Review of a minibinder against a DUF11 domain-containing protein

The starting design is a 65-residue minibinder that lays its first strand alongside a strand of the target, a DUF11 domain-containing protein from Alphaproteobacteria. Nothing was assayed; all structures and effects on binding are model predictions.

Target: MRTSLALLALVAPAAALAQTPGAVQLVSSIKVEHVRKGPDGKPQRVVEEAKKVVPGDGLIFSFAYRNAGAKPATGFVITDPLPANVAFAGGETPGALYSVDRGKSWGPLASLRVPTANGGSRAATSADVNGIRWAFPAIPPGGSGQVSFRGLVK

Starting design: MREPPTLEELWERFVLPLPGYFVYVEVDGEPYVAFLVPGRPARLYPLSEYPLEEIERLGEEWKRR

Here is the predicted structure of the unmutated complex.
Amino acid sequence: MRTSLALLALVAPAAALAQTPGAVQLVSSIKVEHVRKGPDGKPQRVVEEAKKVVPGDGLIFSFAYRNAGAKPATGFVITDPLPANVAFAGGETPGALYSVDRGKSWGPLASLRVPTANGGSRAATSADVNGIRWAFPAIPPGGSGQVSFRGLVK
Amino acid sequence: MREPPTLEELWERFVLPLPGYFVYVEVDGEPYVAFLVPGRPARLYPLSEYPLEEIERLGEEWKRR
């Protein structure tokens, strides 16, 4: 009679943290931008790390990426659903695609339409945006870049 | 459930006030959810390997930090 004891391999979540998905690394930043009166009474922009936010705060969302792999990274796409408490405020890195329907469709902002109560539609504006996306060309080994956009806390 | 969560499902299920933010990432057609900790490398979870309930739990834990 042979008794095989299979040791239960505990796969800790920390081991999953060590994986580089597709060799592309991503680091985010969220900064708060205030416009406050300076010591001279003139408006001054103050940019700081976003530890907490209040309605009226301006936000700067940034994503820095790098291909840490030895091969070109292809099919790299970042899709950013806006949090429910944040309005899109422009300033985006060129080449963005937008959603005004919570990710059901995507396109250049000028191509998007919003249904109206009378059964028709109107042109979308930046105020209608609830998602932003970038699709990147192939990223060579060691290639890096950054995309960003602005939000406004509701 | 054998199919990975879609972007629409993640969007509908997650109400993420700041700083509990996430992004949806694709690499070579493989979908991931990335939990954001500003200034640190994002933790990416392949959606093919993580059921939606586990992603929700990880997101809630992240928000409590």

Binder Tyr24, Glu26 and Asp28 form backbone hydrogen bonds along target Thr74 to Thr79, while binder Gly39 and Ala42 pair with target Ser28 and Leu26. Binder Tyr21, Val23 and Val25 cover target phenylalanines, and Trp11 reaches the target from the binder's first helix. Every change below is to the binder and is made on the working design, the best so far.

Step 1 combines p.Trp11Phe and p.Pro38Arg. The tryptophan rests against target Pro81, Arg102, Gly103, Trp106, Asn130 and Gly131; the loop proline grazes target Ser28 and Ser29. The calculation disfavors the pair. Phenylalanine keeps those neighbors except Asn130, and arginine hydrogen-bonds to the backbone of target Ala50. The smaller ring may fill the site less well, though either change could be responsible.

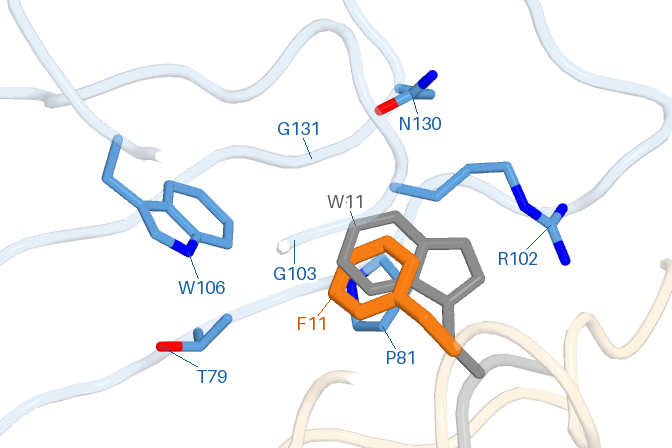
The change p.Trp11Phe near target Pro81, Trp106 and Asn130, with the old side chain gray, the new one orange and target residues blue. Here and below, any dashes link polar atoms that lie close in one sampled model; the description keeps to bonds found in a majority of the models.

Step 2 makes p.Glu26Thr, at the strand residue paired with target Val77, and p.Tyr50Asn, in a loop without steady target contact. The modelled interface deteriorates. Threonine retains both the backbone bond and the packing, so the local contacts leave this unexplained.

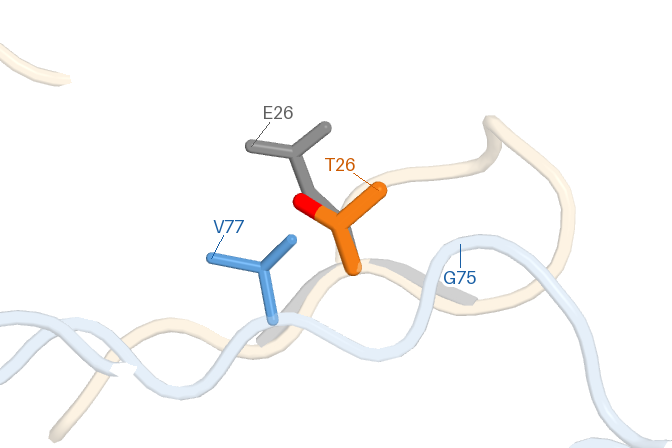
The change p.Glu26Thr beside target Gly75 and Val77.

Step 3 tries p.Glu8Asp and p.Val25Ala. The helical glutamate brushes target Lys104, and the valine lies against target Phe76. The changes are predicted to be tolerated, without gain, and are not kept. Alanine scarcely reaches Phe76, suggesting that this packing is dispensable here.

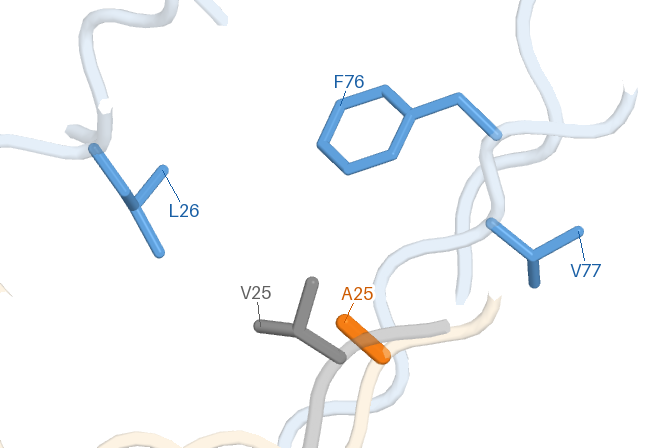
The change p.Val25Ala with target Leu26, Phe76 and Val77.

Step 4 introduces p.Trp11Pro, at the site around target Pro81 and Trp106, and p.Pro17Ala, in a loop that skims target Asn85. The result is predicted to be severely damaging. The binder can no longer be placed reliably, plausibly because proline both removes the aromatic ring and disrupts the helix.

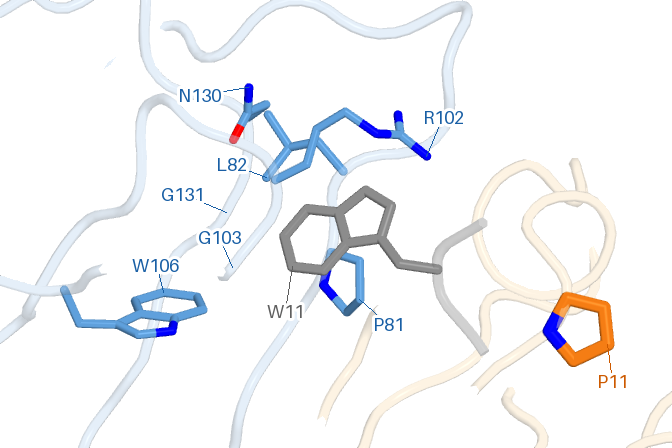
The change p.Trp11Pro, overlaid on the earlier pose near target Pro81 and Trp106.

Step 5 pairs p.Trp11Leu, at the same site, with p.Ala42Val, where alanine touches and backbone-bonds to target Leu26. The variant is inferior by the score. Leucine retains only target Pro81, while valine meets target Ser28 and loses the Leu26 bond. Either loss could matter.

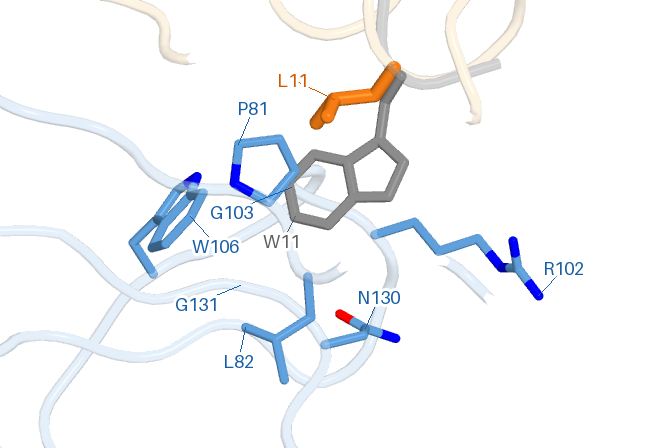
The change p.Trp11Leu among target Pro81, Arg102 and Trp106.

Step 6 applies p.Trp11Arg and p.Pro38Gly, replacing the ring against target Trp106 and the proline near target Ser28. The modelled interaction gets much weaker. Arginine turns to target Pro83 and the Leu82 backbone, and glycine hardly meets the target. A flexible, charged chain seems a poor substitute for the broad indole ring.

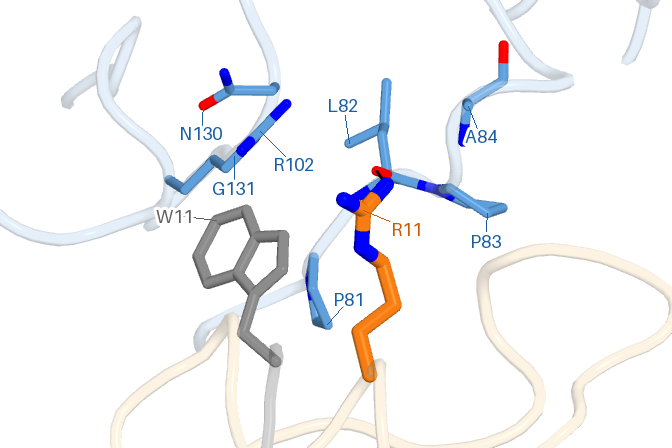
The change p.Trp11Arg with target Pro81, Leu82 and Pro83.

Step 7 makes p.Glu26Asp, opposite target Val77, and p.Arg40Gly, in a loop lightly touching target Leu26 to Ser28. The calculation strongly disfavors them. Aspartate preserves the Val77 contacts and glycine remains peripheral, so the contacts offer little explanation. Aspartate's low strand propensity or a looser loop might contribute.

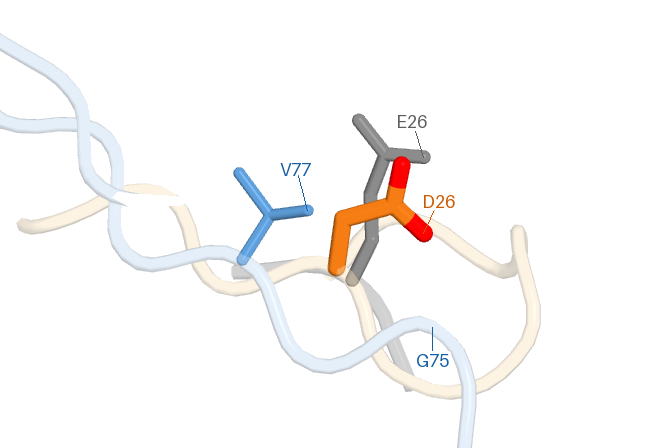
The change p.Glu26Asp beside target Gly75 and Val77.

Step 8 brings p.Trp11Asp and p.Pro38His to the positions by target Trp106 and Ser28, respectively. This design is far inferior by the score. No dependable pose emerges; a short, charged side chain probably cannot cover the surface that tryptophan does.

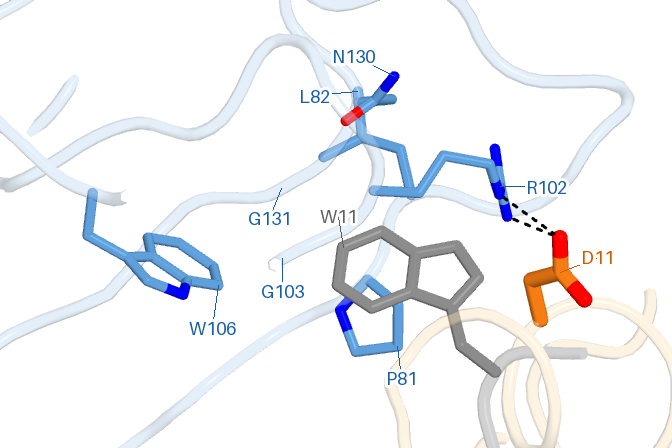
The change p.Trp11Asp with target Pro81, Arg102 and Trp106.

Step 9 tests p.Gly39Ser, at the loop residue bonded to target Ser28, and p.Arg43Phe, where arginine grazes target Leu17. The modelled interface is about as good as before, and the starting design stays in place. Serine keeps the backbone bond, which apparently does not require glycine, and phenylalanine finds no lasting partner.

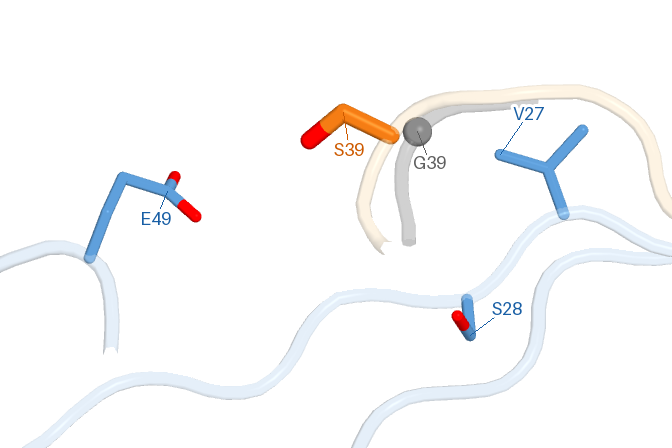
The change p.Gly39Ser near target Val27, Ser28 and Glu49.

Step 10 combines p.Glu3Arg, at a position without steady contact, and p.Leu16Glu, where the loop leucine brushes target Pro83 and Asn85. The modelled interface improves, and this becomes the working design. Glu16 forms a backbone bond with target Ala84, against which binder Val15 and Pro17 now pack; Arg3 remains unengaged. A better-seated loop is the likely reason, although the changes were not tested separately.

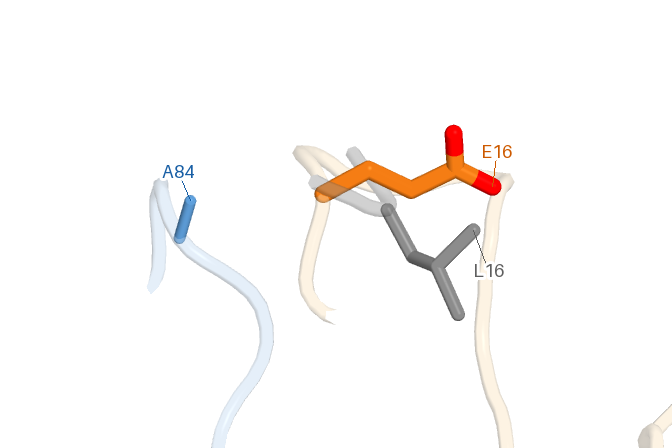
The change p.Leu16Glu beside target Ala84.

Step 11 makes p.Tyr24Ala and p.Leu44Ala, at strand and loop residues lying against target Thr79 and Pro21, respectively. The modelled interaction gets weaker. Ala24 keeps its backbone bond but loses the packing, and Ala44 meets target Thr20 instead. Side-chain bulk probably helps at one or both sites.

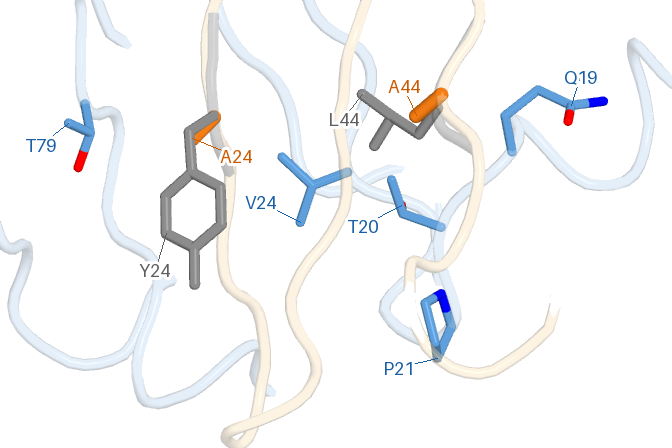
The changes p.Tyr24Ala and p.Leu44Ala with target Thr20, Pro21 and Thr79.

Step 12 tries p.Val27Ala, at a strand residue now only skimming target Thr74 to Phe76, and p.Ile55Leu, off the interface in the second helix. The calculation favors the pair, and both are carried forward. Ala27 packs against target Thr20 and Pro21, while Leu55 makes no steady contact. The smaller side chain may let that target segment approach, though an internal effect of Leu55 is also possible.

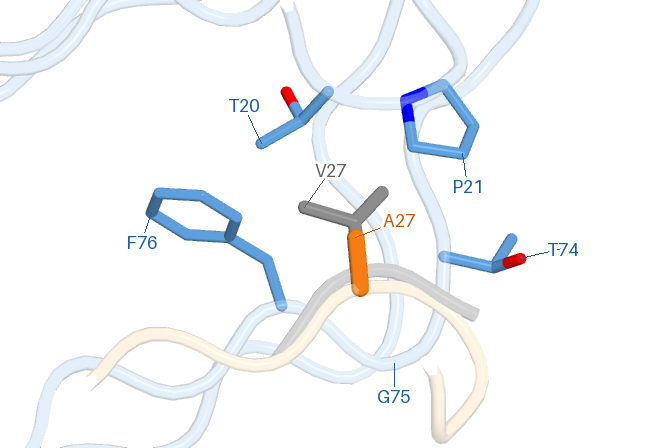
The change p.Val27Ala with target Thr20, Pro21 and Phe76.

Step 13 introduces p.Gly20Met and p.Leu44Phe, both in loops. The glycine grazes target Pro83, and the leucine now sits loosely by target Ala18 to Thr20 and Val24. The variant is far superior by the score and becomes the working design. Phe44 packs against target Pro21 and Leu26, and binder Val25 also reaches Pro21, while Met20 stays marginal. The ring plausibly completes a hydrophobic cluster, but methionine could also help by restricting its loop.

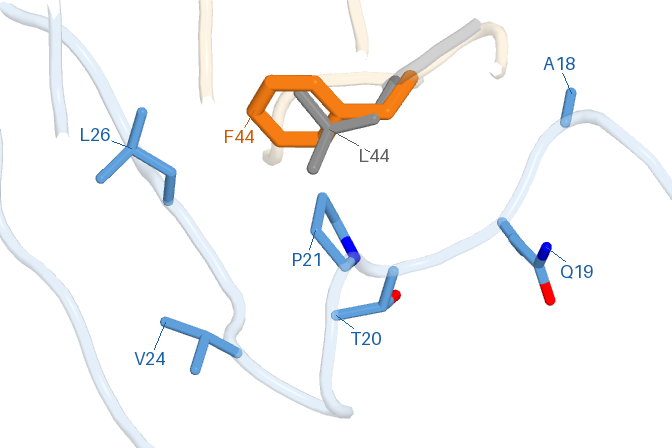
The change p.Leu44Phe among target Pro21, Val24 and Leu26.

Step 14 applies p.Leu7Glu, where the first helix rests on target Thr79, and p.Pro41Glu, in the loop brushing target Leu26 and Val27. Together they are predicted to be damaging. Glu7 forms a salt bridge with target Arg133, and Glu41 meets target Gln25. These gains may not repay the lost leucine packing or proline rigidity.

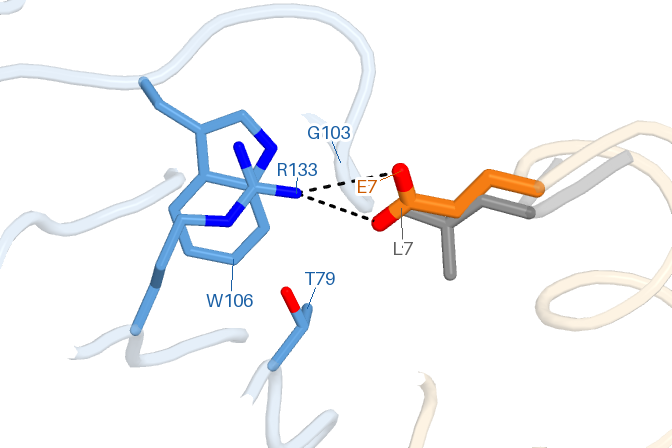
The change p.Leu7Glu near target Thr79, Trp106 and Arg133.

Step 15 makes p.Glu16Tyr and p.Pro17Thr. The glutamate backbone bonds to target Ala84, and the proline lies against Ala84 and Asn85. The modelled interface deteriorates sharply. Tyrosine keeps the bond, but threonine retains only Asn85, and binder Leu7, Val15 and Val25 lose some packing. An altered loop shape may unsettle the wider interface.

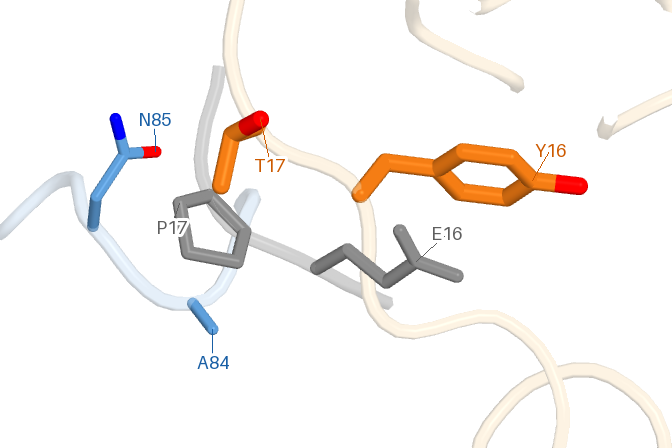
The changes p.Glu16Tyr and p.Pro17Thr beside target Ala84 and Asn85.

Step 16 joins p.Pro17Asp, at that same contact with target Ala84 and Asn85, to p.Phe44Pro, at the ring against target Pro21 and Leu26. The calculation disfavors this variant. Aspartate hydrogen-bonds to the Asn85 backbone but leaves Ala84, and Pro44 has no steady partner. Binder Val25 and Ala27 also lose target Pro21, suggesting that the hydrophobic cluster comes apart.

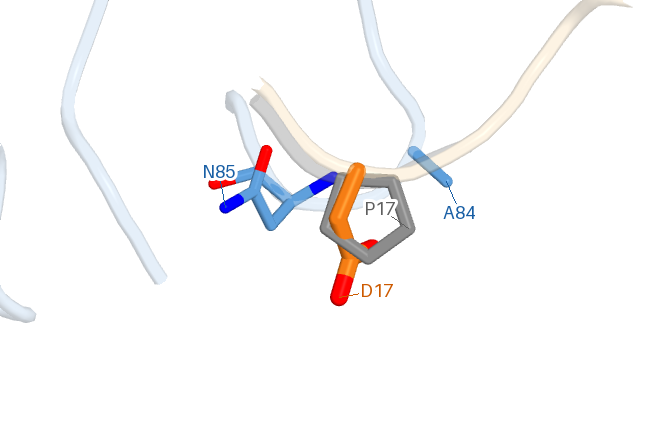
The change p.Pro17Asp beside target Ala84 and Asn85.

Step 17 combines p.Trp11Pro and p.Tyr24Glu, replacing the rings against target Trp106 and Thr79, respectively. The modelled interaction becomes far weaker. As in step 4, there is no reliable pose, consistent with proline being unsuitable in this helix, though losing the tyrosine may add to the cost.

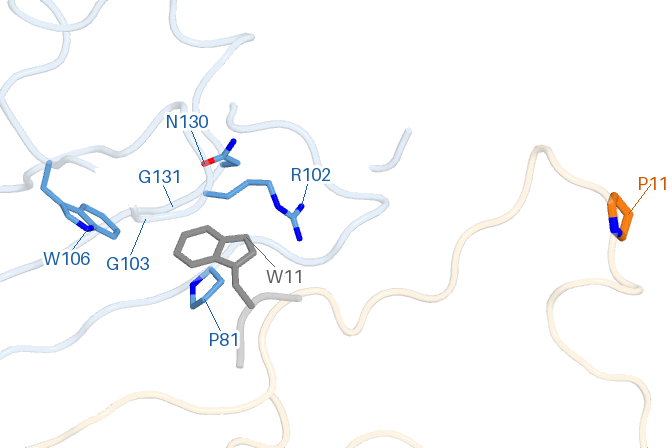
The change p.Trp11Pro, superimposed on the earlier pose by target Pro81, Gly103 and Trp106.

The best design is that of step 13, far superior to the start by the score and with a confidently predicted interface. It carries p.Glu3Arg, p.Leu16Glu, p.Gly20Met, p.Val27Ala, p.Leu44Phe and p.Ile55Leu.

Final design: MRRPPTLEELWERFVEPLPMYFVYVEADGEPYVAFLVPGRPARFYPLSEYPLEELERLGEEWKRR

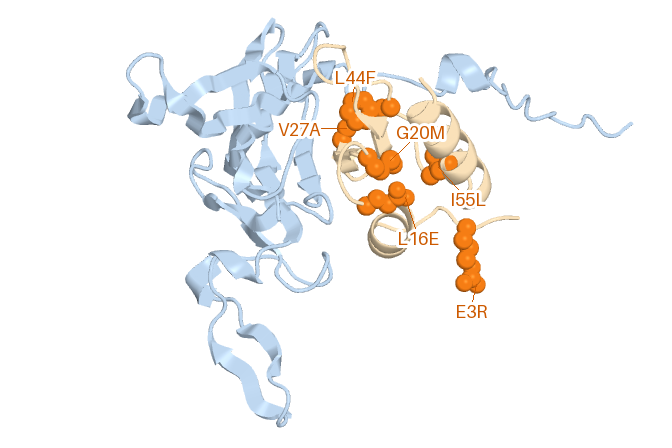
The final complex, with the target pale blue, the binder pale orange and side chains that differ from the start as orange spheres.

The predictions favor a binder that pairs its backbone with target Thr74 to Thr79, Leu26 and Ser28, and surrounds those bonds with hydrophobic packing. Binder position 11 appears to need tryptophan against target Pro81 and Trp106: every replacement fares worse, although each comes with a second change. The favored arrangement also gathers an aromatic Phe44 and a small Ala27 around target Pro21, keeps Leu7 and Tyr24 on target Thr79, and seats Glu16 and Pro17 against target Ala84. Binder Tyr21, Val23 and Leu36 cover target Phe63, but their requirements are untested.

The calculations tolerate binder Ala25 and Ser39 in the starting design. They disfavor variants that shorten Glu26, replace Pro17, put proline at 11 or 44, or exchange established packing for charge, even when a new hydrogen bond or salt bridge appears.